# Shaping a minibinder for a bacterial DNA repair methyltransferase

The site considered here, on a bacterial methylated-DNA--protein-cysteine methyltransferase, poses a problem of mixed chemistry. Nonpolar side chains sit among arginines and polar amides, and glycines leave stretches of backbone exposed. A binder has to make up for the water it displaces from each kind of surface.

Target sequence: MKQRQEPEVFYYDYATPLGMLRIEENGRGLTAVSPVKPECALCHTGAESLSGNGNGADIARCRMDETPLIRRAAAQLQEYFAGKRKVFDLPLAPEGTPFQHRVWAVLRSIPYGQTLTYGEVAARAGNPKASRAVGMANNRNPLMIIVPCHRVIGAGGKLVGYACGLDKKEFLLNLERGHSELSGRLL

Starting minibinder, 63 residues: QNMSESQLKNIMEELIEGFKKFRVLEEGTIGPPTEEEFEEIAEEFEDELSEEDYKRLIELFRQ

Predicted complex (target, then binder):
């Protein structure tokens, strides 16, 4: 009788216009797209010891491996940064609460070059009173760009809240506006 | 079926930590949520907990 092992996490890093980005997957789908920072090395490679923000008992094994899925994700992101891709076609496997998954699904419905406010996202996620919970779920999005948390803005068009930094949010919004065919939209 | 107090405490602490990060990003300030703010962010769990456990979660924060 075979015992099921926990899935390994595979990752690879790519240079992008936003700096180095790490793409992670677990054999079922992408689990993360995030900036690589010296103090934010999230993958536990071999002998590395982390003082750790791990509150879970489940420490995933991770390995640097440019898997076919990771390579496919990198290719689509390259097309996105070039302004040639507006929709991603990739299997996703982010972990989160049912509420977080509802929020992230609403984010994925926001068309390229468009934005919603936190309140509008909350209403679409089924609870118009939950704007701050939406903001928190938006900030916990593990799949930057692919799940477009950068397309959520504050009331009156104000850029607020982005876990990867407001400079990156502004870059992504400007990229999308520069390649948007929605010339009649007033933002 | 009721959740244990330790399970509810874990939820409460995750909400508080998430709010602290959100507050820094949104307002550039630090600090825990007020009771009103906690009730607002706890709405993430309103449909996932029994009505009794949800009330217990709010009460746990007020302690």
């Amino acid at each position: 009788m075979k015992q099921r092992q926990e899935p390994e996490v595979f990752y690879y890093d790519y240079a992008t216009p936003l700096g180095m980005l790490r793409i992670e997957e677990n054999g079922r789908g992408l689990t993360a797209v995030s900036p690589v920072k010296p103090e934010c090395a999230l993958c536990h490679t071999g002998a590395e010891s982390l003082s750790g923000n791990g509150n879970g008992a489940d420490i995933a094994r991770c390995r640097m491996d440019e898997t076919p899925l990771i390579r496919r994700a990198a290719a689509q992101l390259q097309e996105y940064f070039a302004g040639k891709r507006k929709v991603f076609d990739l299997p996703l496997a982010p972990e989160g609460t049912p509420f977080q998954h509802r929020v992230w699904a609403v984010l994925r419905s926001i068309p390229y070059g468009q934005t919603l406010t936190y309140g509008e996202v909350a209403a679409r996620a089924g609870n118009p009173k939950a704007s701050r919970a939406v903001g928190m779920a938006n900030n916990r999005n593990p799949l930057m760009i692919i799940v477009p948390c950068h397309r959520v803005i504050g009331a009156g068009g104000k850029l607020v809240g982005y876990a990867c930094g407001l400079d990156k949010k502004e870059f992504l919004l400007n990229l999308e506006r520069g390649h948007s065919e929605l010339s009649g939209r007033l933002l | 079926q009721n959740m244990s107090e330790s399970q509810l405490k874990n939820i409460m602490e995750e909400l508080i930590e998430g709010f602290k990060k959100f507050r820094v990003l949104e307002e550039g300030t630090i600090g825990p949520p007020t009771e009103e703010e906690f009730e607002e962010i706890a709405e993430e769990f309103e449909d996932e907990l029994s009505e009794e456990d949800y009330k217990r979660l709010i009460e746990l924060f007020r302690q």

All structures and outcomes below are computed predictions, and no binding has been measured.

The binder uses two helices. From the first, F22 lies against target R132, G135 and M136, while E26 reaches target V160. From the second, E37 and E40 meet target R132, I41 rests on target M136, and E44, F45 and E48 face the target stretch from T97 to F99. Throughout, positions up to 63 belong to the binder, and those from 97 upward belong to the target.

## 1. E to L at position 26

Replacing E with L at position 26 has a negative predicted effect relative to the starting design. The glutamate, on the first helix, touches V160 in a target loop. Leucine might seem a natural partner for valine, but this design cannot be placed reliably on the target, so no new contacts explain the result.

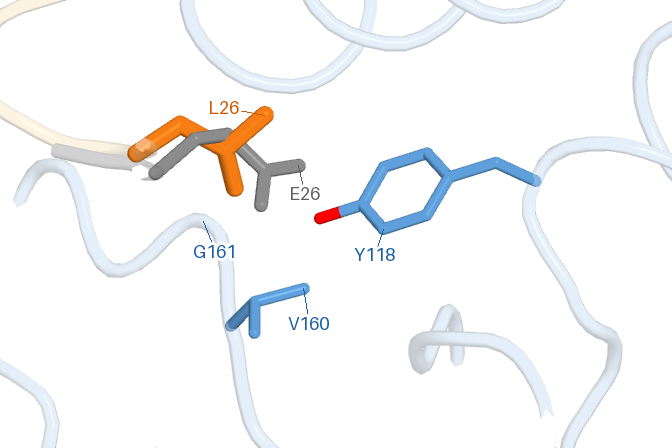
E to L at position 26, with the old side chain in gray, the new one in orange, and target Y118, V160 and G161 in blue. These views use one predicted model apiece and draw its polar contacts as dashes; a bond that most other predictions lack is treated as absent in the text.

## 2. E to Q at position 14, F to Q at 19, L to N at 25 and E to I at 26

With these four first-helix replacements, the design is predicted to bind much more weakly, and its placement is uncertain. Beforehand, the E14 backbone hydrogen-bonds to target R140, F19 grazes R132 and M136, L25 brushes N139 and the G161 loop, and E26 touches V160. Making positions 19 and 25 polar may cost nonpolar packing, but no single replacement can be blamed.

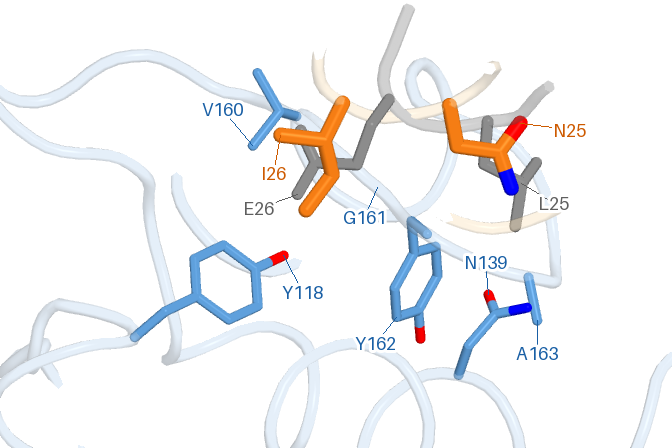
E to I at position 26 and L to N at position 25, near target Y118, N139 and V160 to A163.

## 3. I to F at position 41

Phenylalanine at position 41 has a strongly negative predicted effect. The original isoleucine, on the second helix, sits against target M136, whereas the new design finds no dependable binding arrangement. Both residues are nonpolar, so the likely difficulty is the size and shape of the ring.

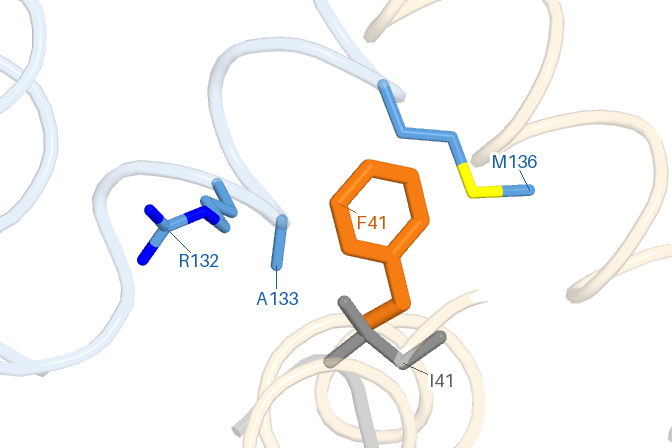
I to F at position 41, with target R132, A133 and M136.

## 4. E to A at position 44

The design with alanine at position 44 is predicted to bind more weakly. Glutamate here hydrogen-bonds to target T97 and leans on F99. With alanine the complex is too uncertain to interpret, though a methyl group is probably too short to cover that surface. The starting design remains the running best.

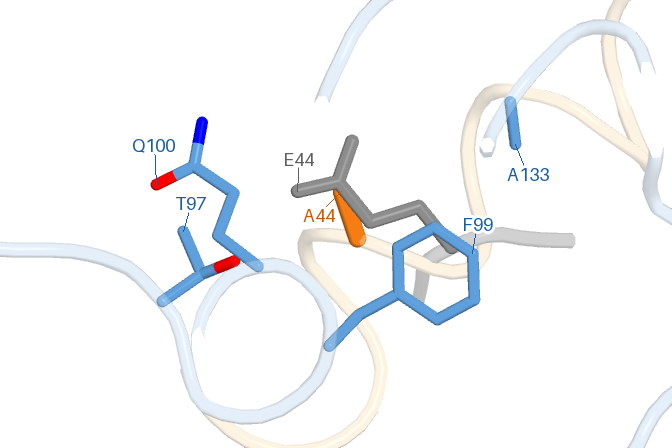
E to A at position 44, with target T97, F99, Q100 and A133.

## 5. E to I at position 44

Isoleucine at the same position has a positive predicted effect, and this design becomes the running best. I44 hydrogen-bonds to target T97 through its backbone, keeps the F99 contact, and extends to Q100, A133 and M136. Neighbouring binder E43 also settles against F99 and N127. Taken with the alanine result, this suggests that the gain comes from filling a largely nonpolar hollow, since removing the charge is not enough.

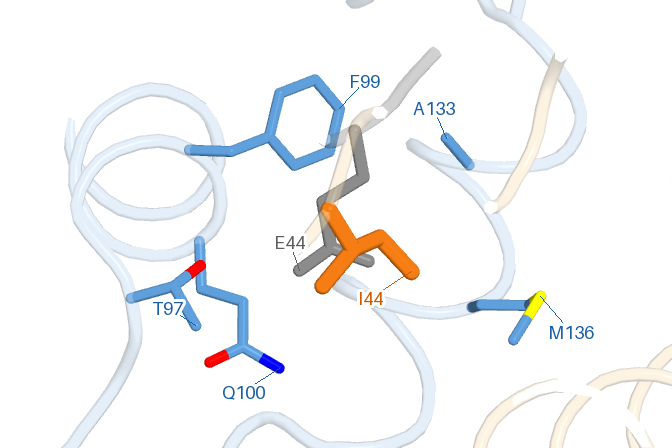
E to I at position 44, with target T97, F99, Q100, A133 and M136.

## 6. E to L at position 43

With leucine at position 43, the design is predicted to bind more tightly, and L43 is carried forward alongside I44. The glutamate lies against target F99 and hydrogen-bonds to N127, while leucine rests on A130. An exposed hydrogen bond competes with water and may be worth little, so a nonpolar group could suit this spot better.

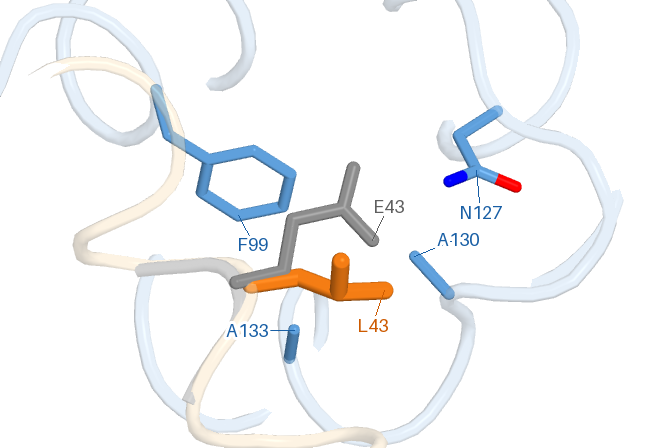
E to L at position 43, with target F99, N127, A130 and A133.

## 7. D to Q at position 47

The predicted effect of glutamine at position 47 is negative. In the running best, this second-helix aspartate touches target P98 and forms a salt bridge with R102. Glutamine keeps the proline contact but loses the bridge, which points to the charge as the useful feature.

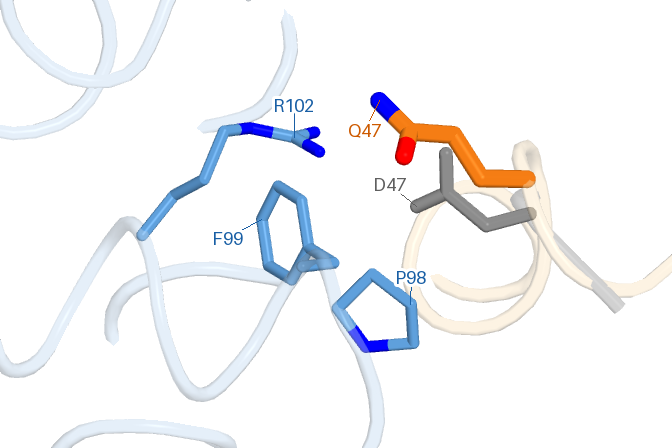
D to Q at position 47, with target P98, F99 and R102.

## 8. D to F at position 47

Phenylalanine at position 47 gives a design predicted to bind far more weakly. No trustworthy complex emerges. The ring cannot reproduce the aspartate's salt bridge to target R102, and its bulk beside P98 may explain why it fares worse than glutamine.

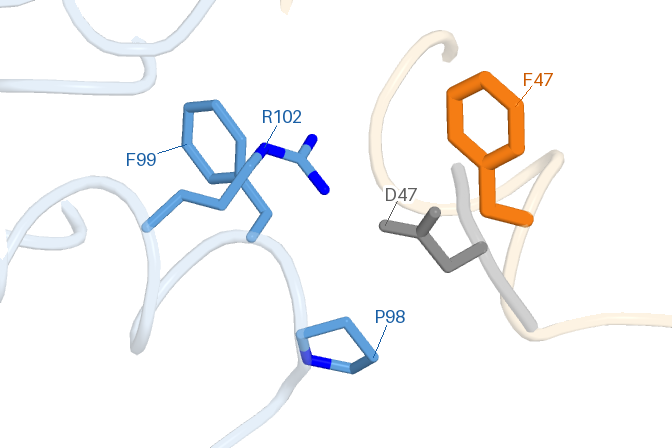
D to F at position 47, with target P98, F99 and R102.

## 9. E to S at position 40

Shortening position 40 to serine has a negative predicted effect. In the running best, E40 lies against target A130, hydrogen-bonds to the backbone of S131 and R132, and forms a salt bridge with R132. A carboxylate suits such a helix start, where backbone NH groups lack partners. Serine merely touches R132, and contacts from binder F22 to R132 and binder E26 to Y118 also disappear. E40 may therefore help hold the wider interface in register.

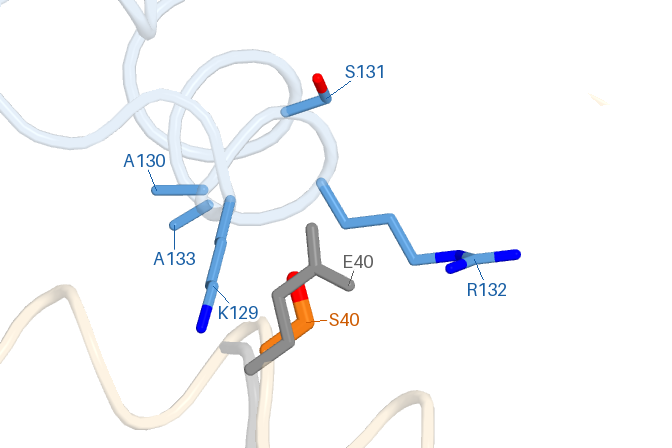
E to S at position 40, with target K129 through A133.

## 10. F to Q at position 22

With glutamine at position 22, the design is predicted to bind much more weakly. The phenyl ring spans target R132, G135 and M136, where the glycine leaves room for a flat group against the helix. Glutamine reaches only M136. Binder F19 loses M136 and binder E26 loses Y118 and V160, and a new hydrogen bond from binder E46 to N127 apparently cannot compensate.

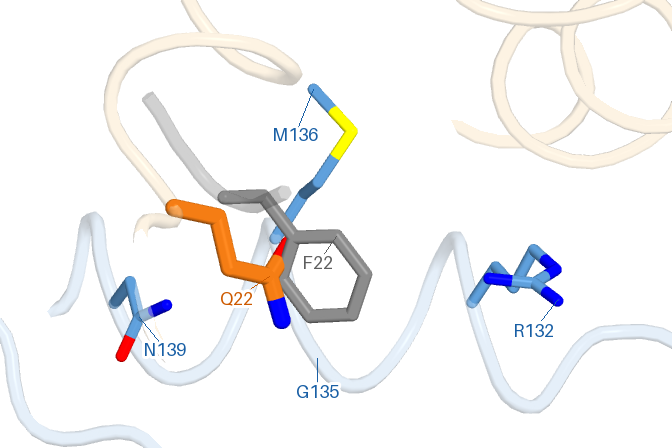
F to Q at position 22, with target R132, G135, M136 and N139.

## 11. I to H at position 44

The predicted effect of histidine at position 44 is large and negative. Like isoleucine, it touches target F99, Q100 and M136, but it trades A133 for A137 and the T97 hydrogen bond for one to Q100. These exchanges alone hardly explain so large a drop. Burying a polar ring where a branched hydrocarbon fits is a plausible cost.

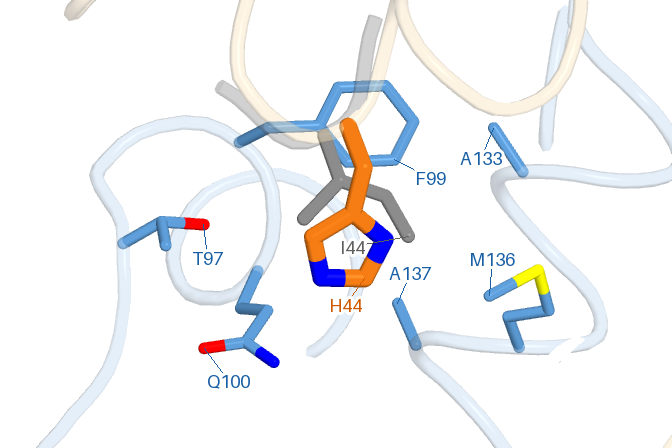
I to H at position 44, with target T97, F99, Q100, A133, M136 and A137.

## 12. E to I at position 26

Isoleucine at position 26 leaves predicted binding essentially unchanged and is not kept. In the running best, E26 touches target Y118, V160 and G161, with hydrogen bonds to Y118 and the G161 backbone. Isoleucine retains only the packing against G161. Those hydrogen bonds may do little more than repay the cost of stripping water from the carboxylate.

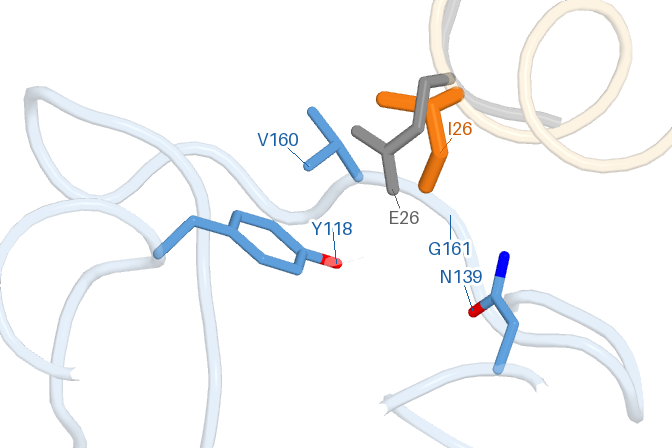
E to I at position 26, with target Y118, N139, V160 and G161.

## 13. F to S at position 45

Serine at position 45 yields a design predicted to bind far more weakly. The phenylalanine rests on target T97, and without it the binder has no well-defined position. That modest contact does not account for the size of the loss, so the ring may also support the binder's own helix packing.

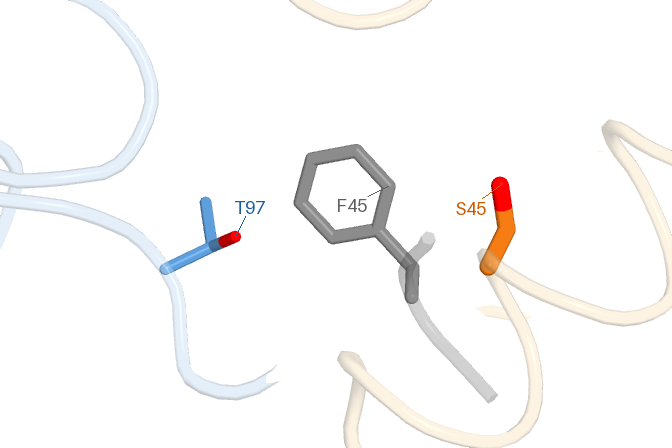
F to S at position 45, with target T97.

## 14. E to H at position 26

Histidine at position 26 has a positive predicted effect and joins L43 and I44 in the running best. It lies against target Y118 and G161, giving up the glutamate's hydrogen bonds and its V160 contact. A flat, polar ring may suit a tyrosine beside exposed backbone. That would fit the lack of benefit from isoleucine and the loss with leucine, although leucine was tried in the starting design.

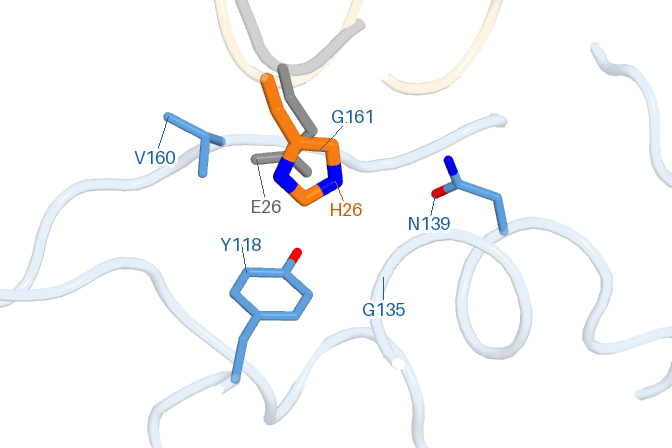
E to H at position 26, with target Y118, G135, N139, V160 and G161.

## 15. F to M at position 22

The design with methionine at position 22 is predicted to bind more weakly. Methionine meets target R132, G135 and M136 just as phenylalanine does, so the partners do not explain the difference. A flexible chain probably covers this patch less well than a rigid ring, though better than polar glutamine.

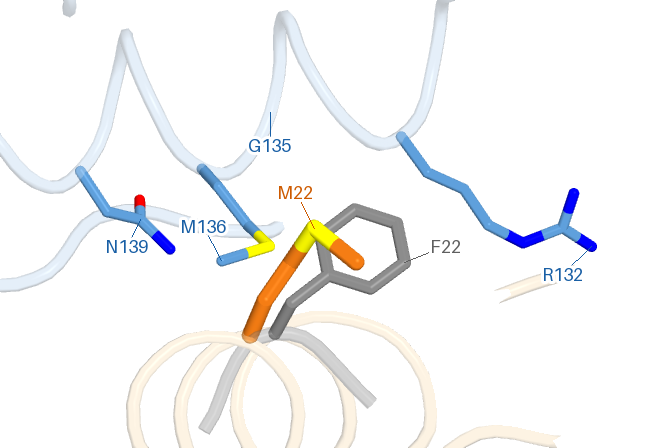
F to M at position 22, with target R132, G135, M136 and N139.

## 16. F to Y at position 19, L to V at 43, F to Y at 45 and D to E at 47

Together, these replacements give a design predicted to bind more tightly, and all four are kept. Y19 and Y45 preserve the ring contacts with target M136 and T97, respectively. V43 sits against F99, whereas L43 by now only skims F99, N127 and A130. E47 keeps the P98 contact and the R102 salt bridge, although binder E46 loses its own bridge to R102. Each replacement conserves the general character of its position, and none can be credited alone.

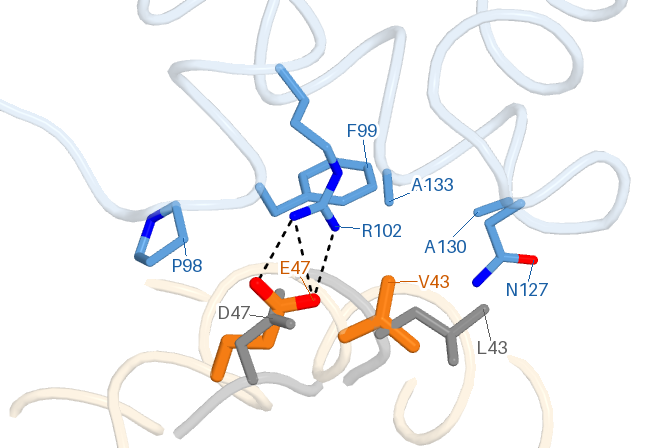
D to E at position 47 and L to V at position 43, with target P98, F99, R102, N127, A130 and A133.

## What the target asks of a binder

Design 16 is the best overall and is predicted to bind far more tightly than the start, with a confidently modelled interface. It carries Y19, H26, V43, I44, Y45 and E47.

Final sequence: QNMSESQLKNIMEELIEGYKKFRVLHEGTIGPPTEEEFEEIAVIYEEELSEEDYKRLIELFRQ

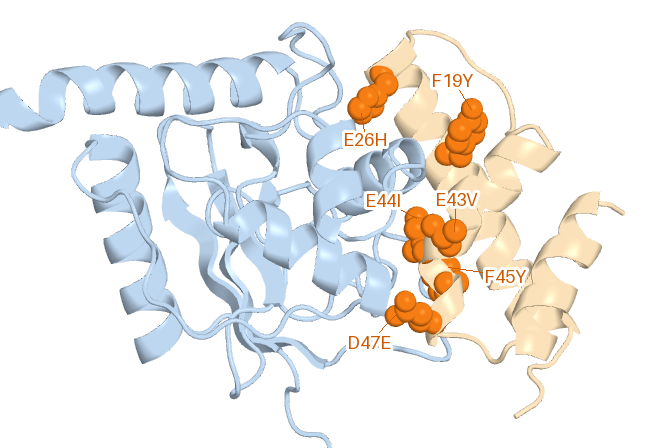
The final complex, with the target in pale blue, the binder in pale orange, and side chains that differ from the start as orange spheres.

The predictions favor a closely fitted nonpolar centre around target M136 and F99. On the binder, this means phenylalanine at 22, isoleucine at 41 and 44, and an aliphatic residue at 43. Aromatic rings at 19 and 45 flank this centre, although 19 is never varied alone. At 26, facing target Y118 and G161, histidine is the best residue tried.

Around the centre, the predictions favor acidic side chains that reach the target's arginines. Binder E40 pairs with R132 and the nearby backbone, and an acid at 47 pairs with R102. Binder E37 and E14 also bridge to R132 and R140, respectively, though their separate contributions are untested.

The changes to avoid, on these predictions, are removing the acid at 40 or 47, giving up the ring at 22 or 45, enlarging 41 to phenylalanine, and putting a very small or polar side chain at 44.